# Minibinder design against chloroplastic 30S ribosomal protein 3

A loop tyrosine, touched by two helices of the starting minibinder, marked the binding site on the chloroplastic 30S ribosomal protein 3 of Pyramimonas parkeae.

Target sequence: MSKFVLRVLWLEKSLGIALDQRVGNETEPLTEYFFWPRKDAWDELKERLNNSSWVSQTEAISLLNQTTDLIKTWQEKKGSFSKMRDQFPDCIFFGHD

Starting binder, 94 residues: NEEEVFELYERLIEEAEREYFRKVQELSRAMRRIFERGFARFVEQLEEIIEELGGNPELALEAMEEIFRAFMRFVERLMEIARQIKEALRRQQQ

A model of the two together, with the target as the first chain:
């Protein structure tokens, strides 16, 4: 079970991505939301992970790959919200989960 | 509606500013910079949400409240660290 989970804010004009840590049955925020497309959420998350000694390289790559997929899917604006949960079972969707 | 989102944005900014002024005297120069960067990140997030006018205002309001709660937790953790540093410095004098 991964200690880290992405928390996703799926908005009409932007996508927000934040990093949480699992604590028991809940999560605790580790970062603010990084936003796309007005800001480069991928690069901001990458910089934060590179500056975090408690995140392994393997974990960071996995989180960044998920972020890439979230951004790509959000930009295509394709699918119902149920399909998003199926495609991203390891993410938390704010206001929908 | 759009007016409610903008009103909440203004209220949350003002409330966060009041927290800074209430806490600033207890912070070192370095800790004040950390607080100010956290405040900037908080403001930037709210500014992104306010661009959702015409979208889902109920979700926007909920997101802004979540972001404010996260900011307040950040402040709480920062103040605990500040207290720990002061205590550690006192112990070095023994």
């Amino acid at each position: 079970m991964s200690k880290f989970v992405l928390r996703v804010l799926w908005l009409e004009k932007s996508l927000g991505i934040a990093l949480d840590q699992r604590v028991g049955n809940e999560t605790e925020p580790l970062t603010e939301y990084f936003f796309w497309p007005r800001k480069d959420a991928w690069d901001e998350l990458k910089e934060r992970l590179n500056n975090s000694s408690w995140v392994s390289q393997t974990e960071a790559i996995s989180l960044l790959n998920q972020t890439t997929d979230l951004i790509k899917t959000w930009q295509e604006k394709k699918g119902s919200f149920s399909k998003m949960r199926d495609q991203f079972p390891d993410c938390i969707f704010f206001g929908h989960d | 509606n759009e007016e409610e989102v903008f009103e909440l944005y203004e209220r949350l900014i003002e409330e966060a500013e009041r927290e800074y002024f209430r806490k600033v005297q207890e912070l070192s120069r370095a800790m004040r910079r950390i607080f100010e960067r956290g405040f900037a990140r908080f403001v930037e997030q709210l500014e992104e949400i306010i661009e959702e006018l015409g979208g889902n205002p109920e979700l926007a309001l909920e997101a802004m409240e979540e972001i404010f709660r996260a900011f307040m937790r950040f402040v709480e953790r920062l103040m605990e660290i500040a207290r720990q540093i002061k205590e550690a410095l006192r112990r070095q004098q023994q």

That tyrosine, target Y33, was met by Q45 from binder helix 2 and by E66 and I67 from helix 3. The site also held nonpolar side chains (target L9, L11, F35 and F94) and charged ones (target R7, E32, R38 and K39).

All structures and binding effects described here were computed, not measured. Each variant was made from the best design so far, called the template, and compared with it.

## 1. F71H

F71H, in binder helix 3, was predicted to leave binding about the same. Neither the phenylalanine nor the more polar histidine kept up any contact with the target, which probably explained the tolerance. The starting design remained the template.

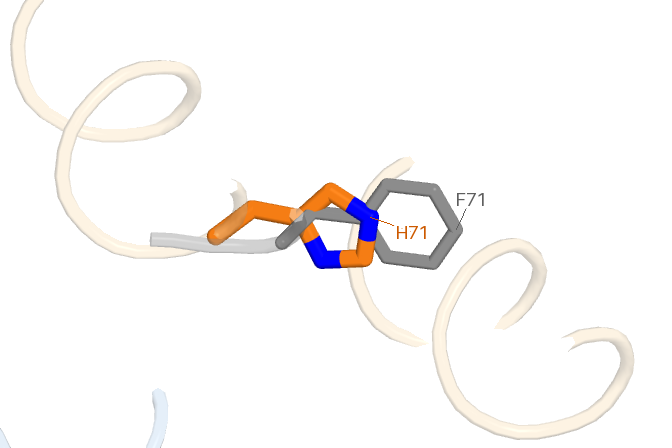
Close-up of F71H, with the old side chain gray and the new one orange; target residues, blue in close-ups, were too distant to draw. These views use one predicted model apiece and draw its polar contacts as dashes; the text goes by what most predictions agree on, which may be fewer bonds.

## 2. G54K

Placing a lysine in the binder loop between helices 2 and 3, G54K, was predicted to impair binding. The glycine had only grazed target E12, and the lysine found no lasting partner despite its opposite charge. The binder shifted, and its R41 and Q45 no longer rested against target E32. Glycine allows backbone angles that other residues disfavor, so the loop may have depended on it.

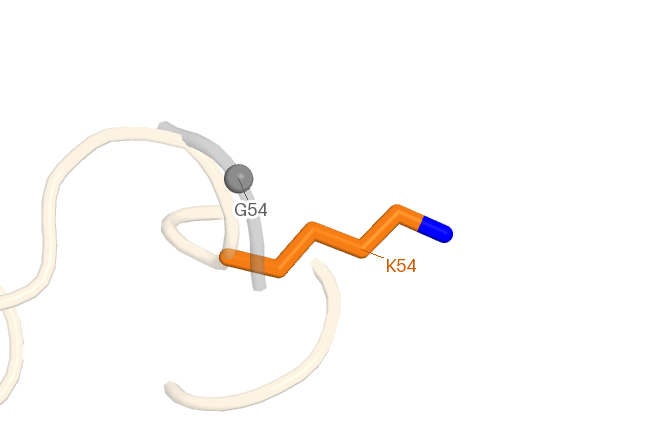
G54K, with the old binder superimposed on the new pose and no target residue near enough to show.

## 3. L59M

L59M, in helix 3, was predicted to impair binding severely. The leucine had nestled among target L9, L11 and F94, whereas the methionine variant could not be placed reliably on the target. A branched side chain may have fitted this nonpolar patch better than a longer, more flexible one, but there were no dependable new contacts to confirm this.

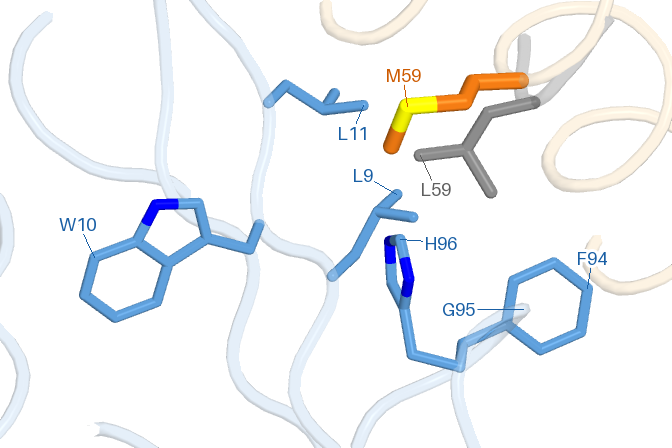
L59M superimposed on the earlier design's pose, with target L9, W10, L11, F94, G95 and H96.

## 4. E48I

The helix 2 substitution E48I was predicted to impair binding greatly. The glutamate had lain against target F35 and R38 and formed a salt bridge with the arginine. With isoleucine, the binder's position became uncertain. Removing a negative charge beside the target's basic loop was a plausible cause.

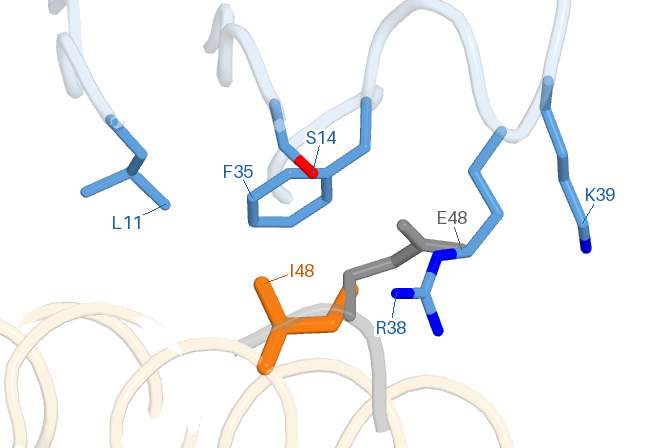
E48I beside target L11, S14, F35, R38 and K39.

## 5. A70H

A70H, in helix 3, was predicted to improve binding and was carried forward as the new template. The alanine had made no consistent contact. The histidine reached target R7, P29, E32 and Y33 and hydrogen-bonded to target D20. A flat ring bearing polar nitrogens seemed well matched to this mix of rings and charges.

The binder also shifted. Its R41 gained contact with target F34 and a salt bridge to target E44, while binder E48 exchanged its salt bridge to target R38 for a hydrogen bond to target S14. Some of the benefit may have come from this reseating.

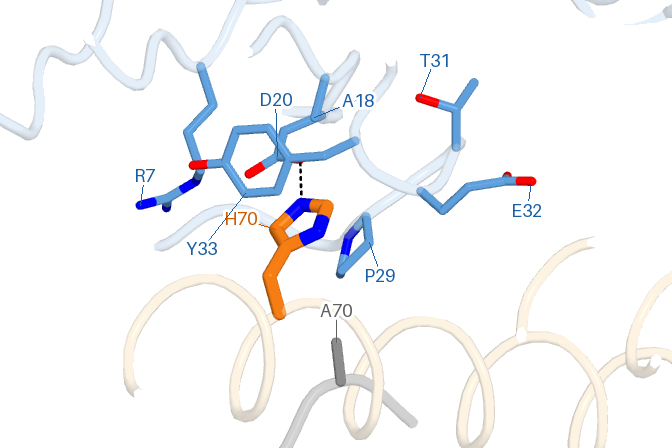
A70H among target R7, A18, D20, P29, T31, E32 and Y33.

## 6. F74H

One helical turn further along, F74H was predicted to impair binding. The phenylalanine had covered the target loop of P29, L30, T31 and E32, but the histidine touched only P29. Binder R41 also lost contact with target F34. The smaller, more polar ring was probably a poorer cover for this loop.

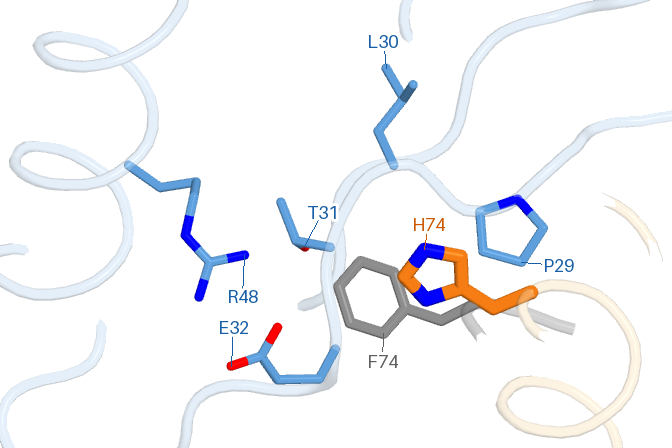
F74H with target P29, L30, T31, E32 and R48.

## 7. A63V

With A63V in helix 3, predicted binding was essentially unchanged. The valine kept the alanine's contact with target L9 and extended to target L11. This nonpolar patch apparently had room for a larger side chain without rewarding it, and the template kept its alanine.

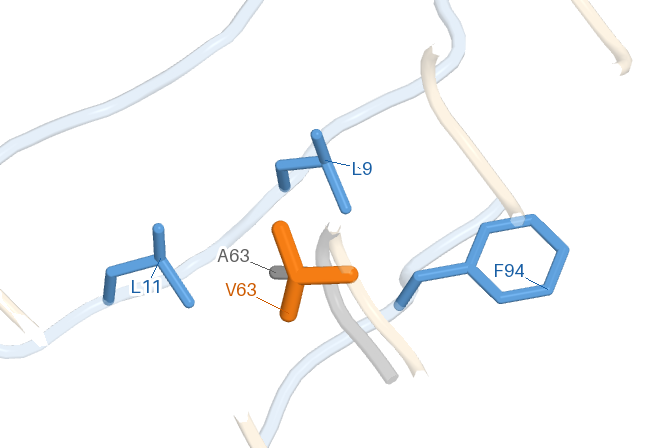
A63V facing target L9, L11 and F94.

## 8. H70K

Exchanging the helix 3 histidine for lysine, H70K, was predicted to impair binding. The hydrogen bond to target D20 and the contacts with target R7, P29, E32 and Y33 disappeared, and the binder docked differently. Although lysine can pair with acidic residues, it held on to nothing here, suggesting that a flexible, positive chain could not stand in for the ring.

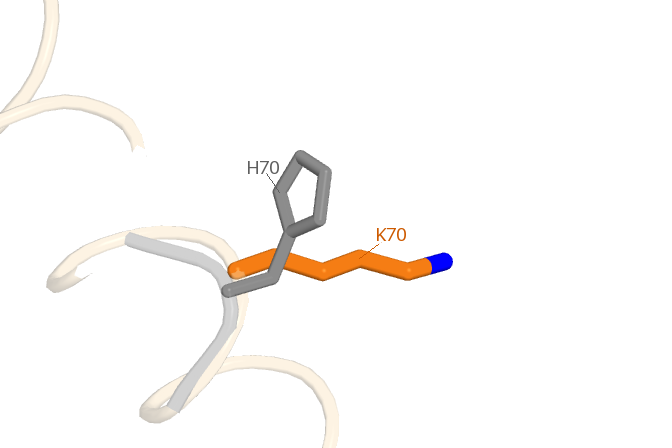
H70K, with the old binder overlaid on the new pose and no target residue within drawing range.

## 9. I67W

I67W, in helix 3, was predicted to impair binding sharply. The isoleucine had sat against target L9, Y33 and F35. Tryptophan retained the aromatic partners but lost L9, while binder A63 and L53 parted from target L9 and L11, respectively. The bulky indole may have propped the binder away from the target's leucines.

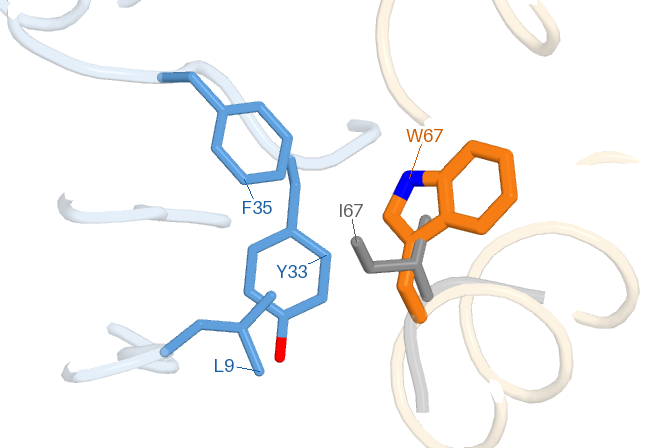
I67W next to target L9, Y33 and F35.

## 10. H70Q

Glutamine in place of the helix 3 histidine, H70Q, was predicted to impair binding severely. The binder took up a different pose, and the glutamine reproduced neither the packing around target P29 and Y33 nor the hydrogen bond to target D20. Taken with H70K, this implied that hydrogen-bonding ability was not enough without histidine's shape.

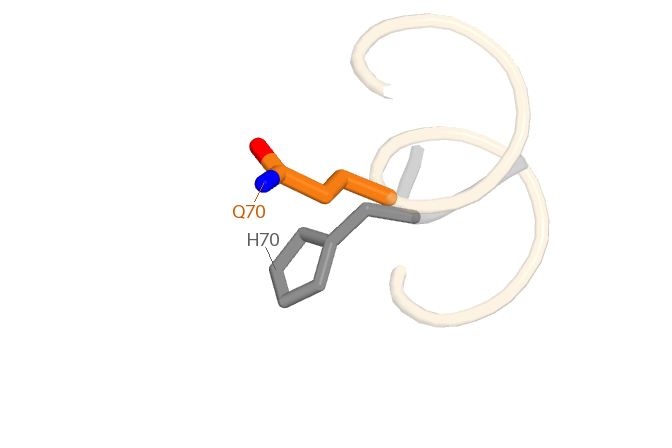
H70Q, with the old binder overlaid on the new pose and no target residue close enough to appear.

## 11. R41E

The charge reversal R41E, in helix 2, was predicted to impair binding greatly. The arginine had formed salt bridges with target E32 and E44 and leaned on target F34, despite lying near the positive target R48. The glutamate touched only E32, now as a like charge. Replacing attraction with repulsion was the likely cause, with the target's acids mattering more here than its arginine.

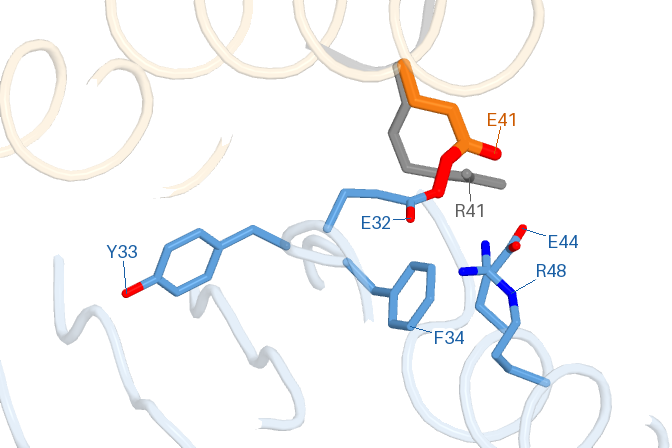
R41E with target E32, Y33, F34, E44 and R48.

## 12. E48Y

E48Y, also in helix 2, was predicted to impair binding by a wide margin. The tyrosine still lay against target F35 and R38 but lacked the glutamate's hydrogen bond to target S14, and binder I67 lost touch with target F35.

The S14 bond had also vanished in A63V at no evident cost, so its loss was a weak explanation. Both E48Y and E48I removed a negative charge near target R38 and K39, which seemed the likelier shared cause.

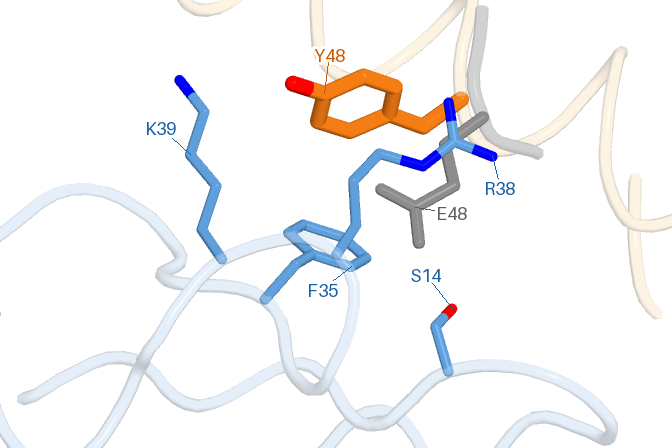
E48Y beside target S14, F35, R38 and K39.

## 13. A63I

A63I, in helix 3, made no appreciable difference to predicted binding and was not kept. Where alanine had touched only target L9, isoleucine also reached target L11 and F94, and binder R77 gained a salt bridge to target E28. As with valine, a wider set of contacts did not amount to a better design.

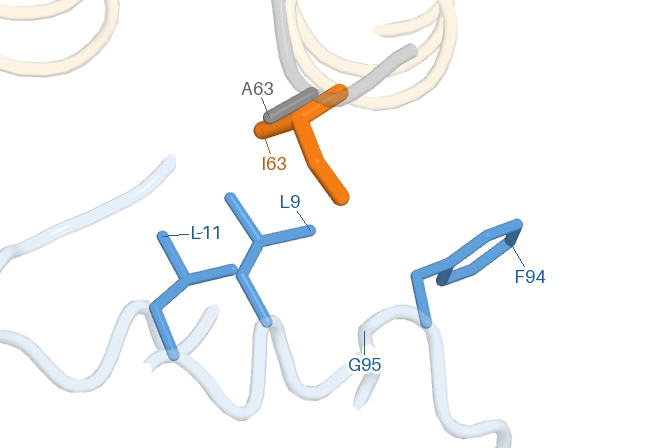
A63I facing target L9, L11, F94 and G95.

## 14. F74Y

Adding a hydroxyl group in helix 3 through F74Y was predicted to impair binding. The tyrosine preserved the phenylalanine's contacts along target P29 to E32 and added hydrogen bonds to target E32 and R48, so the contacts did not account for the result. Possibly the new bonds failed to repay the cost of taking polar groups out of water.

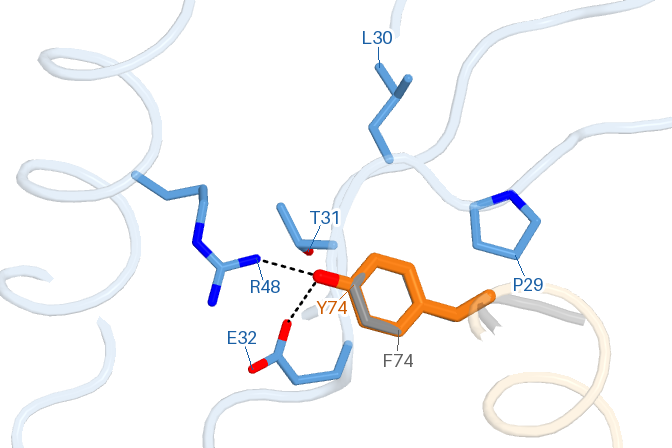
F74Y with target P29, L30, T31, E32 and R48.

## 15. E52D

Predicted binding stayed about level with E52D, which shortened an acidic side chain in helix 2. The glutamate had hydrogen-bonded to the backbone and side chain of target S14. The aspartate gave up those bonds, stayed against target K13 and formed a salt bridge with target R38. Gain and loss may have canceled out, and the template retained E52.

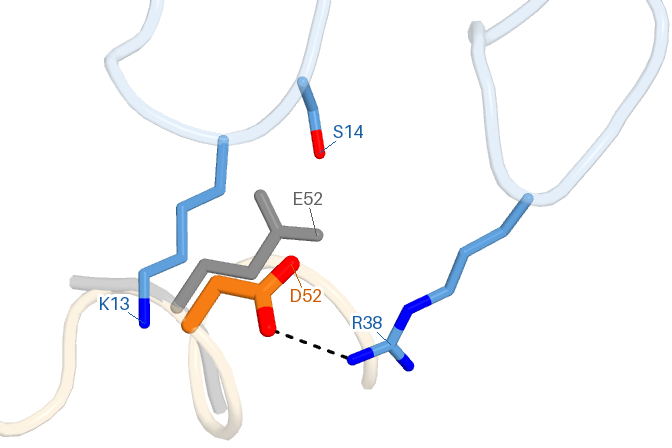
E52D near target K13, S14 and R38.

## 16. R77T

R77T, in helix 3, was predicted to improve binding, and it joined A70H in the template. Like the arginine, the threonine hydrogen-bonded to the backbone of target P29, but it no longer touched target L30. Binder A63 also lost contact with target L9. With nothing gained, the contacts left the improvement unexplained, although a short side chain might make the same bond while giving up less freedom of motion.

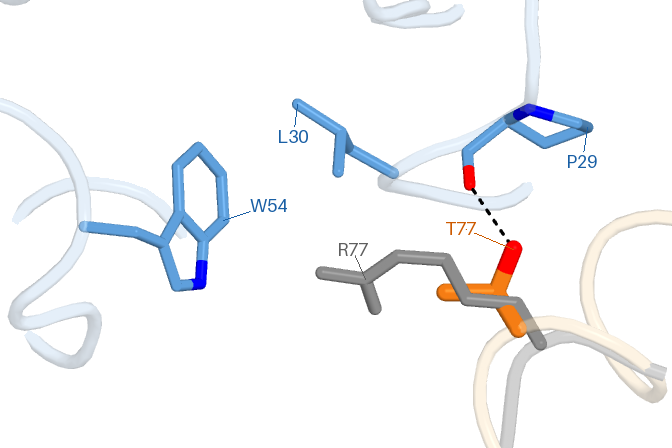
R77T with target P29, L30 and W54.

## 17. F74H

Repeated on the template carrying T77, F74H was predicted to impair binding severely. The histidine touched target P29 and T31 but lost the phenylalanine's contacts with target L30 and E32. Salt bridges from binder R41 to target E44 and from binder E51 to target R38 also broke. On both templates histidine covered less of the loop, which probably contributed to the penalty.

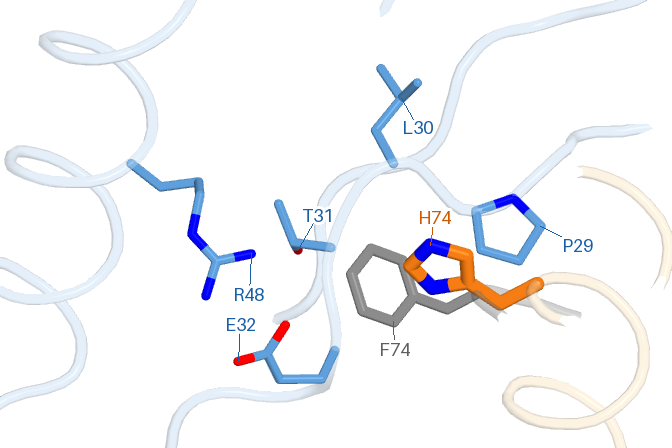
F74H alongside target P29, L30, T31, E32 and R48.

## The best design

The best design was A70H+R77T, which was predicted to bind far better than the starting design and had a confidently modeled interface.

Final binder sequence: NEEEVFELYERLIEEAEREYFRKVQELSRAMRRIFERGFARFVEQLEEIIEELGGNPELALEAMEEIFRHFMRFVETLMEIARQIKEALRRQQQ

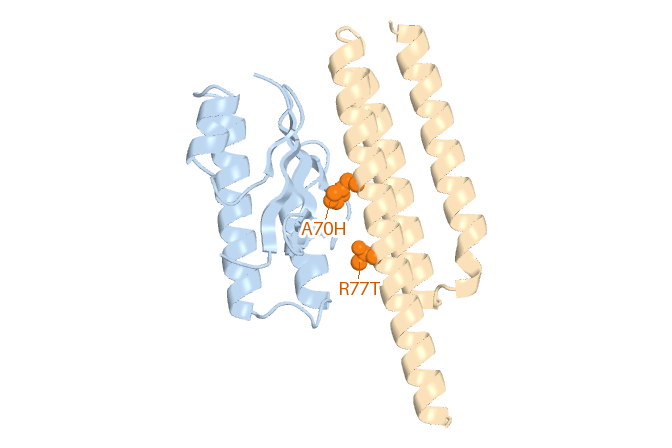
The whole final complex, with the target pale blue, the binder pale orange and the side chains that differ from the start as orange spheres.

## What this target wanted from a binder

On binder helix 3, the predictions favored histidine at 70, bonded to target D20 and set against target P29 and Y33. Along the adjoining target loop, they favored phenylalanine at binder position 74 over the more polar histidine or tyrosine, and threonine at 77 over arginine. Toward the target's nonpolar patch, they preferred branched aliphatic side chains: isoleucine over tryptophan at 67 and, in the starting design, leucine over methionine at 59. Position 63 accepted alanine, valine or isoleucine alike.

On binder helix 2, the predictions favored complementary charges: arginine at 41 facing target E32 and E44, and glutamate at 48 facing target R38. Either acid served at 52. Binder Q45 and E66 hydrogen-bonded to target Y33 in both the starting and final designs, but were never varied.

The changes to avoid, according to the predictions, were removing the charge at binder position 48 or reversing it at 41, replacing the ring at 70 with a flexible polar chain, adding bulk at 67 or polarity at 74, and trading the loop glycine at 54 for lysine.